Biochemist: The target is a probable transposase from Aphanothecaceae: MYIVDECHLHWEDICGYLWNLIKEPLKISLLNPKERQTYYGALNLLTQEFILLPYQKGNGKNTVDFVQQLQKKNPEAKTLWIWDGASYHRGKEMQKFLARENQDLSPEEWRVTCCLFAPYSPQENPVEAIWLQLKTLLRRFYRFGKNFKIVKRLFQLFVELKLFNLPNFKNYEAFSRFS

The starting minibinder is: MRAFVEVRPDRIEFYEGDRVYEFPLSDQPDELFHDLLQRFFGNPADDPPIRRFIRRFRERTRRNPRLKRQLRELVRDLLEYLAEQYERAERRAQ

Modelled complex:
């Protein structure tokens, strides 16, 4: 069972904090601030593993690809995917994928099932708490975050080193019925 | 002043004019990263978030060659960034 979310890492996530911490303006020119990186993240509620993959952008094709990459970790398992917002299920690519995966199956036998968080309830998405911790930590590395390539490498390393706290899932109403 | 990075089979070399700094590709990449920070980025090892980062690398890289390579790549990226800053300073002085 996976909670999935997108994160868009921008220079704003770094530069605003760096500027406030440094009294002397650095003469070093920041590179073009238009550099961006999209990440898909998935929290496995059973194993507490958090998986991060980079993509060029968020769209239906990349969303399906992200799900397929995670399916490779346990190809025989039925999977439940929990997403924020309605935009996830409006994607033609995702609907086509779900139809193909569940062809000729009753709902109880579906290989891939998708659920939505309630609208307007961001506190119910524990992956948002992970994004906030990672971005907050990245700002503490301001001395090295002068180059977006380094920023991206640090972000990936923070995940692999598990430099964040997992939410207490028992405190989330949406997940209390799965324990 | 000219600065550039050379990658050798057993080390990363950073050239700063006539000086060469060597960063051995050892089995303890957290020490490599710590040395880089002390030489070129001040002494951030006393900063609690950075100290925690270095400690987690030490704890987790013993059995994980992938993490060792990633820290070495971070060191390379930081040195290439420094070389780029020297080039920019040189062009502005002209």
């Amino acid at each position: 069972m996976y909670i999935v979310d997108e994160c868009h890492l921008h220079w704003e996530d770094i530069c605003g904090y760096l500027w406030n911490l440094i009294k002397e303006p650095l003469k070093i020119s920041l590179l073009n601030p238009k550099e961006r990186q999209t990440y898909y993240g998935a929290l496995n509620l059973l194993t507490q593993e958090f998986i991060l993959l980079p993509y060029q952008k968020g769209n239906g094709k990349n969303t399906v690809d992200f799900v397929q990459q995670l399916q490779k970790k346990n190809p025989e398992a039925k999977t439940l995917w929990i997403w924020d917002g309605a935009s996830y299920h409006r994607g033609k690519e995702m609907q086509k994928f779900l139809a193909r995966e569940n062809q000729d199956l009753s709902p109880e036998e579906w290989r891939v099932t998708c659920c939505l968080f309630a609208p307007y309830s961001p506190q119910e998405n524990p992956v948002e708490a992970i994004w906030l911790q990672l971005k907050t930590l990245l700002r503490r590395f301001y001395r090295f975050g002068k180059n977006f390539k380094i920023v991206k490498r640090l972000f990936q390393l923070f995940v692999e080193l598990k430099l964040f706290n997992l939410p207490n899932f028992k405190n989330y109403e949406a997940f209390s019925r799965f324990s | 002043m000219r600065a550039f990075v050379e990658v050798r089979p057993d080390r990363i070399e950073f050239y700063e004019g006539d000086r060469v700094y060597e960063f051995p590709l050892s089995d303890q990449p957290d020490e490599l990263f710590h040395d880089l920070l002390q030489r070129f980025f001040g002494n951030p090892a006393d900063d609690p978030p950075i100290r925690r980062f270095i400690r987690r690398f030490r704890e987790r890289t013993r059995r994980n060659p992938r993490l060792k390579r990633q820290l070495r790549e971070l060191v390379r990226d930081l040195l290439e960034y420094l070389a780029e800053q020297y080039e920019r300073a040189e062009r502005r002085a002209q």

Structural biologist: All structures and outcomes here are computed predictions, and no binding has been measured.

Biochemist: What does the binder replacement Ala3Glu do?

Structural biologist: Ala3, in strand 1, has no consistent target contact. This candidate is far inferior by the score and cannot be placed reliably, so the starting design remains our template. Contacts don't explain the loss.

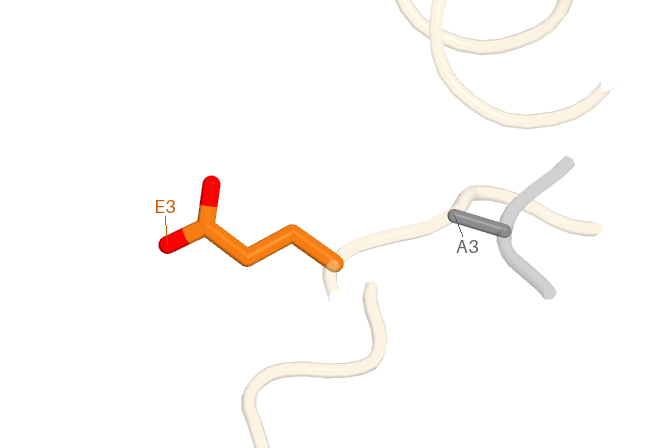
Ala3Glu overlaid on the template's pose, old side chain gray and new orange, with no target residue (otherwise blue) close enough to draw. Each close-up shows one of several predicted models, with close polar atoms joined by dashes; the text counts only contacts that most of the models share.

Biochemist: And Phe53Tyr/Arg66Trp/Leu67Phe?

Structural biologist: Phe53, in helix 2, sits among the target's Phe141, Leu154, Leu157, Phe158, Leu161 and Leu163. In helix 3, Arg66 salt-bridges target Glu160, while Leu67 touches that glutamate and Leu161. Binding is much less likely, by the model. No dependable arrangement emerges; a buried hydroxyl or the added bulk may be responsible.

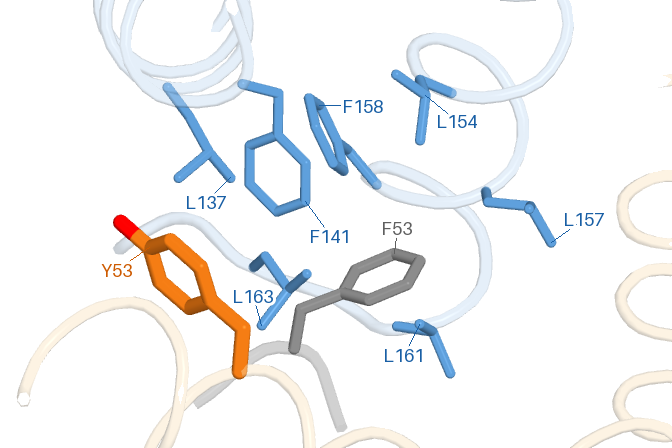
Phe53Tyr overlaid on the template's pose, near target Phe141, Leu157 and Phe158.

Biochemist: What about Phe53Arg/Arg60Tyr/Leu74Trp?

Structural biologist: Phe53 occupies that hydrophobic patch. Helix 2's Arg60 touches target Leu161 and Lys162, hydrogen-bonding to the leucine's backbone; helix 3's Leu74 meets target Arg153 and Leu154. The modelled interaction gets much weaker, with placement uncertain. Burying a charge is probably costly, though no replacement is isolated.

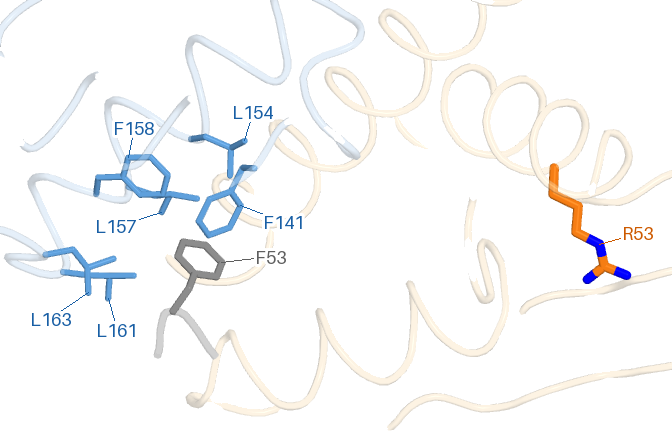
Phe53Arg overlaid on the template's pose, near target Phe141, Phe158 and Leu161.

Biochemist: How does Phe41Trp/Phe53Leu/Asp77Asn fare?

Structural biologist: Besides Phe53's patch, this involves helix 1's Phe41, against target Phe144, and helix 3's Asp77, salt-bridged to target Lys149 and Arg153. By the score, it is far inferior. Its contacts are unresolved, but losing an aromatic ring and a charge could both matter.

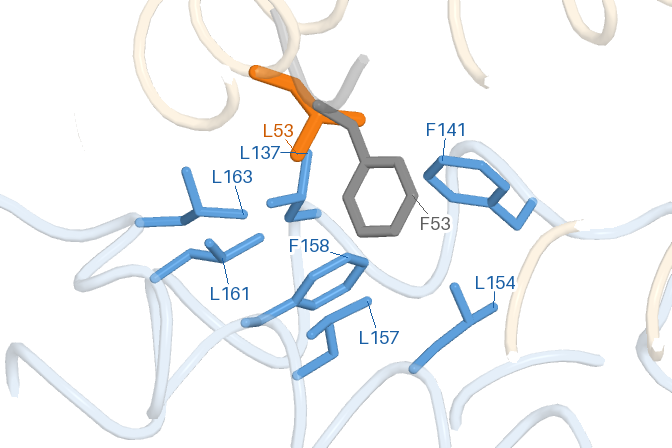
Phe53Leu with target Phe141, Leu157 and Phe158.

Biochemist: And Ile50Val/Gln70Asn/Tyr81Ala?

Structural biologist: Helix 2's Ile50 touches target Phe141 and Phe144. In helix 3, Gln70 touches target Leu157 and hydrogen-bonds to Glu160; Tyr81 lies against target Lys146, Asn147 and Ile150. The modelled interaction gets stronger, and this becomes the template.

Val50 and Asn70 keep those partners, while Ala81 retains only Lys146. That lysine also gains binder Phe41 and a hydrogen bond from Gln85, although binder Arg66 loses its salt bridge. Smaller side chains may let the helices settle closer, but no single replacement can be credited.

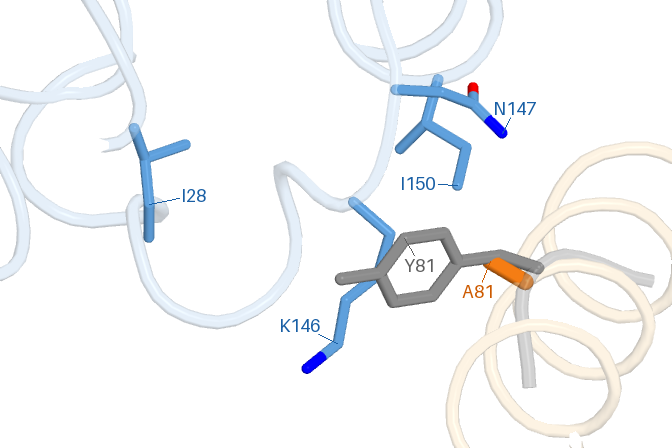
Tyr81Ala with target Lys146, Asn147 and Ile150.

Biochemist: What happens with Leu78Tyr?

Structural biologist: Leu78, in helix 3, rests against target Phe144 and Ile150. The candidate is much less likely to bind, by the model. Tyrosine keeps both and reaches target Lys146, but binder Phe41 loses that lysine and Val50 loses target Phe144. The larger ring probably displaces its neighbours.

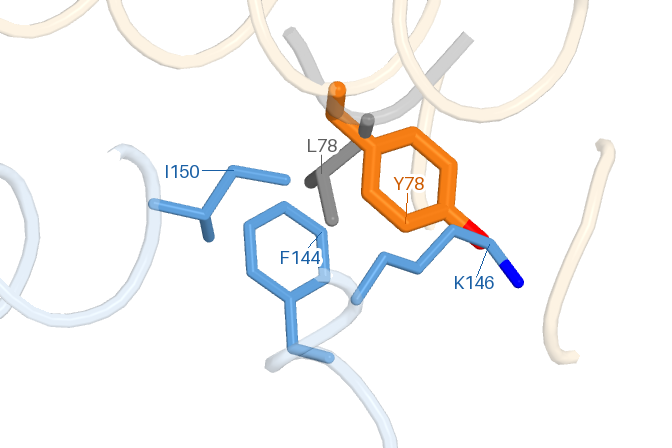
Leu78Tyr with target Phe144, Lys146 and Ile150.

Biochemist: And Glu73Leu?

Structural biologist: Helix 3's Glu73 leans on target Arg153. The score is essentially unchanged, and the template stays. Leucine makes the same contact, suggesting that charge is dispensable here.

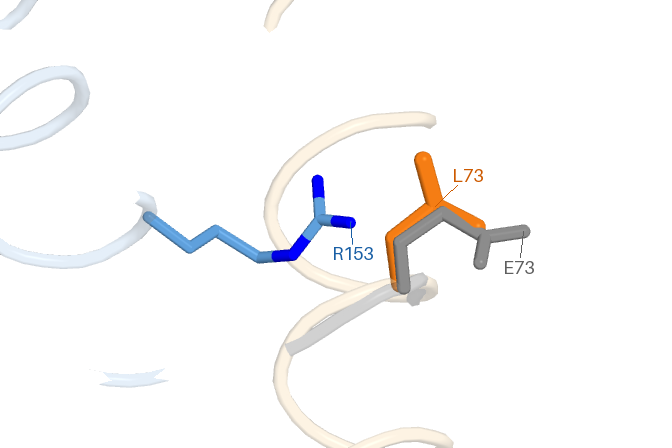
Glu73Leu with target Arg153.

Biochemist: What of Arg56Tyr/Leu78Lys/Ala81Val?

Structural biologist: Helix 2's Arg56 hydrogen-bonds to the target backbone at Leu161 and Lys162. Leu78 touches target Phe144 and Ile150, and Ala81 target Lys146. The modelled interaction gets far weaker, leaving no trustworthy placement. Lost hydrogen bonds or a charge on a hydrophobic surface could explain it.

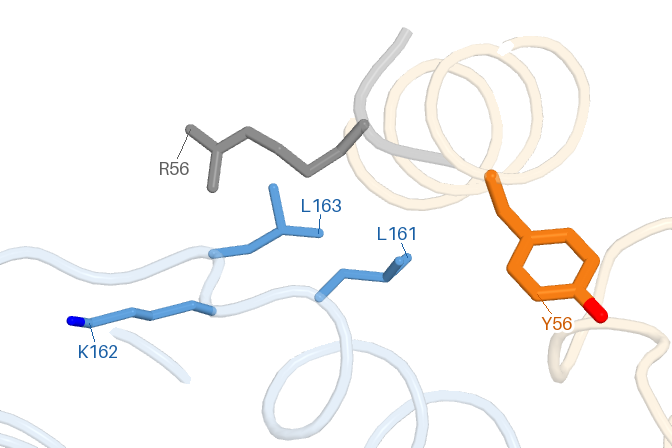
Arg56Tyr overlaid on the template's pose, near target Leu161, Lys162 and Leu163.

Biochemist: And Phe41Trp/Leu67Gly/Leu74Ile?

Structural biologist: Phe41 meets target Phe144 and Lys146, Leu67 target Leu161, and Leu74 target Arg153, Leu154 and Leu157. This candidate is far inferior by the score. The model cannot position it convincingly; glycine may loosen helix 3, and the other new shapes may fit poorly.

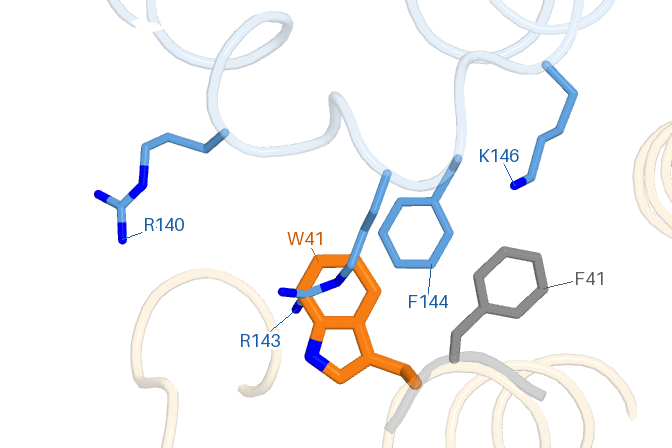
Phe41Trp overlaid on the template's pose, near target Arg143, Phe144 and Lys146.

Biochemist: What does Phe57Ile do?

Structural biologist: Phe57, in helix 2, contacts target Leu157 and Leu161. Binding becomes more likely, by the model, so Ile57 joins the template. It touches only Leu161. A smaller hydrophobic side chain may fit more easily, though contacts alone don't explain the gain.

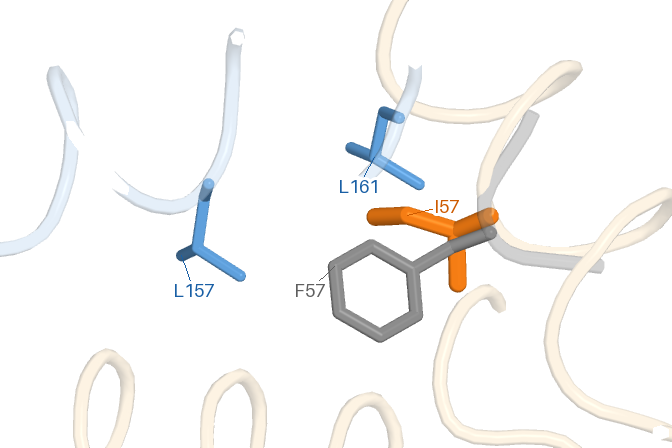
Phe57Ile with target Leu157 and Leu161.

Biochemist: How about Arg52Gln/Phe53Asn/Arg60Tyr?

Structural biologist: Along helix 2, Arg52 touches target Leu163, Phe53 fills the hydrophobic patch, and Arg60 meets target Leu161. The modelled interaction gets much weaker, with no clear binding mode. Small, polar asparagine probably covers that patch poorly, though the other replacements may contribute.

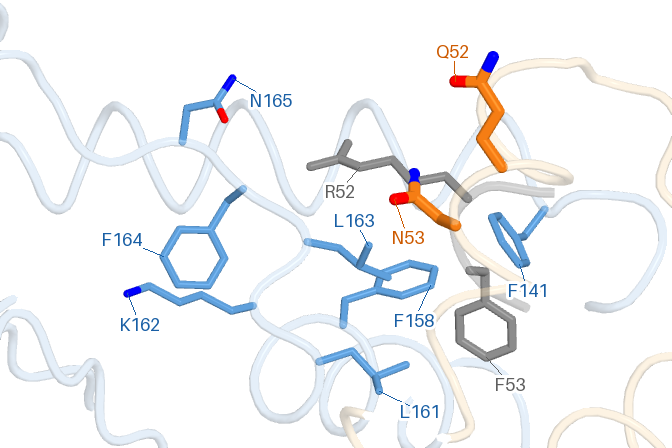
Phe53Asn/Arg52Gln overlaid on the template's pose, near target Phe141, Phe158 and Leu163.

Biochemist: And Arg60Lys?

Structural biologist: Arg60 lies against target Leu161. The candidate is about as likely to bind, by the model, and the template keeps arginine. Lysine preserves the contact, presumably through its similar aliphatic stem.

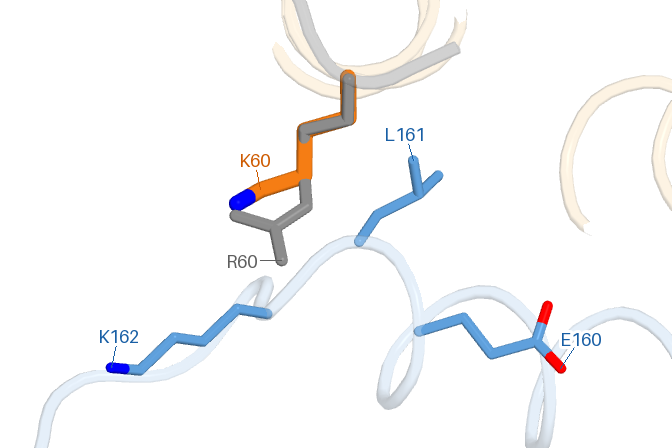
Arg60Lys with target Glu160, Leu161 and Lys162.

Biochemist: What about Asn70Gln/Glu73Gln/Leu78Gly?

Structural biologist: Asn70 hydrogen-bonds to target Glu160, Glu73 meets target Arg153, and Leu78 covers target Phe144 and Ile150. The result is inferior by the score. Gln70 only grazes Arg153, Gln73 has no lasting partner, and Gly78 scarcely reaches leucine's former partners. Lost packing and hydrogen bonding may share the blame.

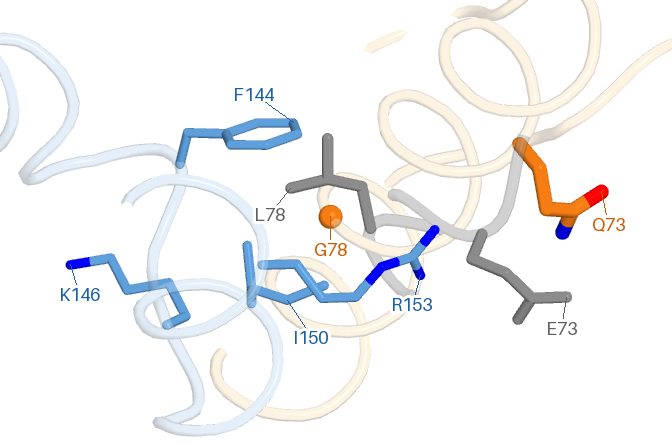
Leu78Gly/Glu73Gln with target Phe144, Ile150 and Arg153.

Biochemist: How does Asp77Glu fare?

Structural biologist: Asp77 salt-bridges target Lys149 and Arg153 and touches Ile150. The modelled interaction gets weaker. Glutamate keeps only the Arg153 bridge, the binder shifts, and its Asp47 loses a bridge to target Arg143. Since charge is conserved, side-chain length appears to matter.

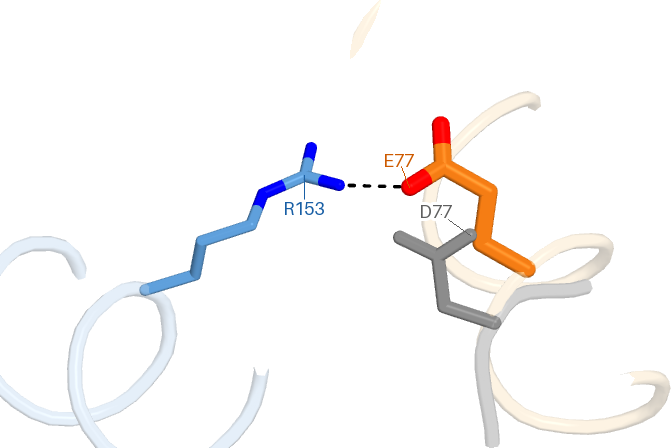
Asp77Glu with target Arg153, the old binder overlaid on the new pose.

Biochemist: And Pro49Thr/Ile57Val/Leu67Met?

Structural biologist: Pro49, in helix 2, touches target Arg140; Ile57 and Leu67 both meet target Leu161. By the model, binding is far less likely. The binder shifts, with Thr49 meeting target Leu137; Met67 retains Leu161, but Val57 only brushes it. Losing proline's rigidity or isoleucine's reach might unseat helix 2.

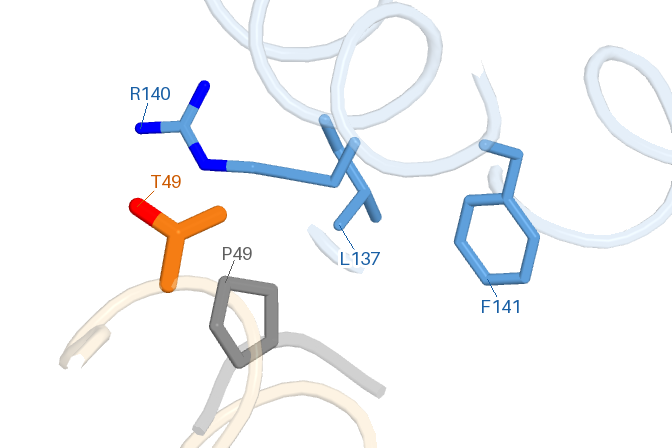
Pro49Thr with target Leu137, Arg140 and Phe141.

Biochemist: Which design comes out best?

Structural biologist: The template carrying Ile50Val/Phe57Ile/Gln70Asn/Tyr81Ala, which is superior to the start by the score and has a confidently predicted interface: MRAFVEVRPDRIEFYEGDRVYEFPLSDQPDELFHDLLQRFFGNPADDPPVRRFIRRIRERTRRNPRLKRNLRELVRDLLEALAEQYERAERRAQ

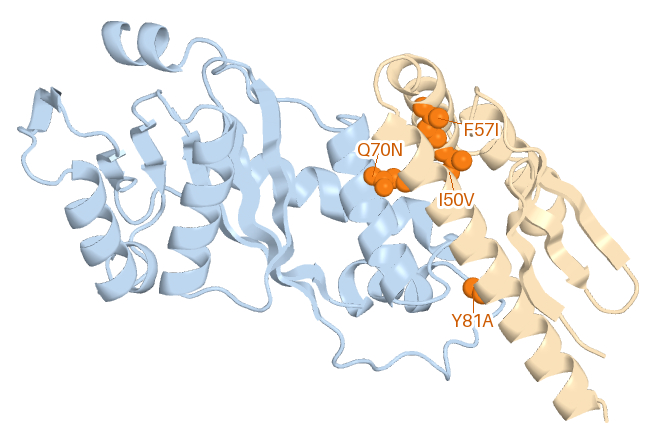
The final complex, target pale blue and binder pale orange, with side chains that differ from the start as orange spheres.

Biochemist: What does this target want from a binder?

Structural biologist: The predictions favor hydrophobic cover: binder Phe53 in the patch around target Phe141 and Phe158; binder Phe41, Val50 and Leu78 around target Phe144; binder Ile57 and Leu67 on target Leu161; and binder Leu74 on target Leu154 and Leu157. Around these, they favor a short acid at 77 for target Lys149 and Arg153, and hydrogen bonds from binder Arg56, Asn70 and Gln85. A small residue suits position 81, while 73 tolerates leucine and 60 lysine.

They disfavor glutamate at 3 or 77 and tyrosine at 78. Replacing Phe53, or putting lysine or glycine at 78, also looks risky, although that evidence, like the support for Val50, Asn70 and Ala81, comes only from combined replacements.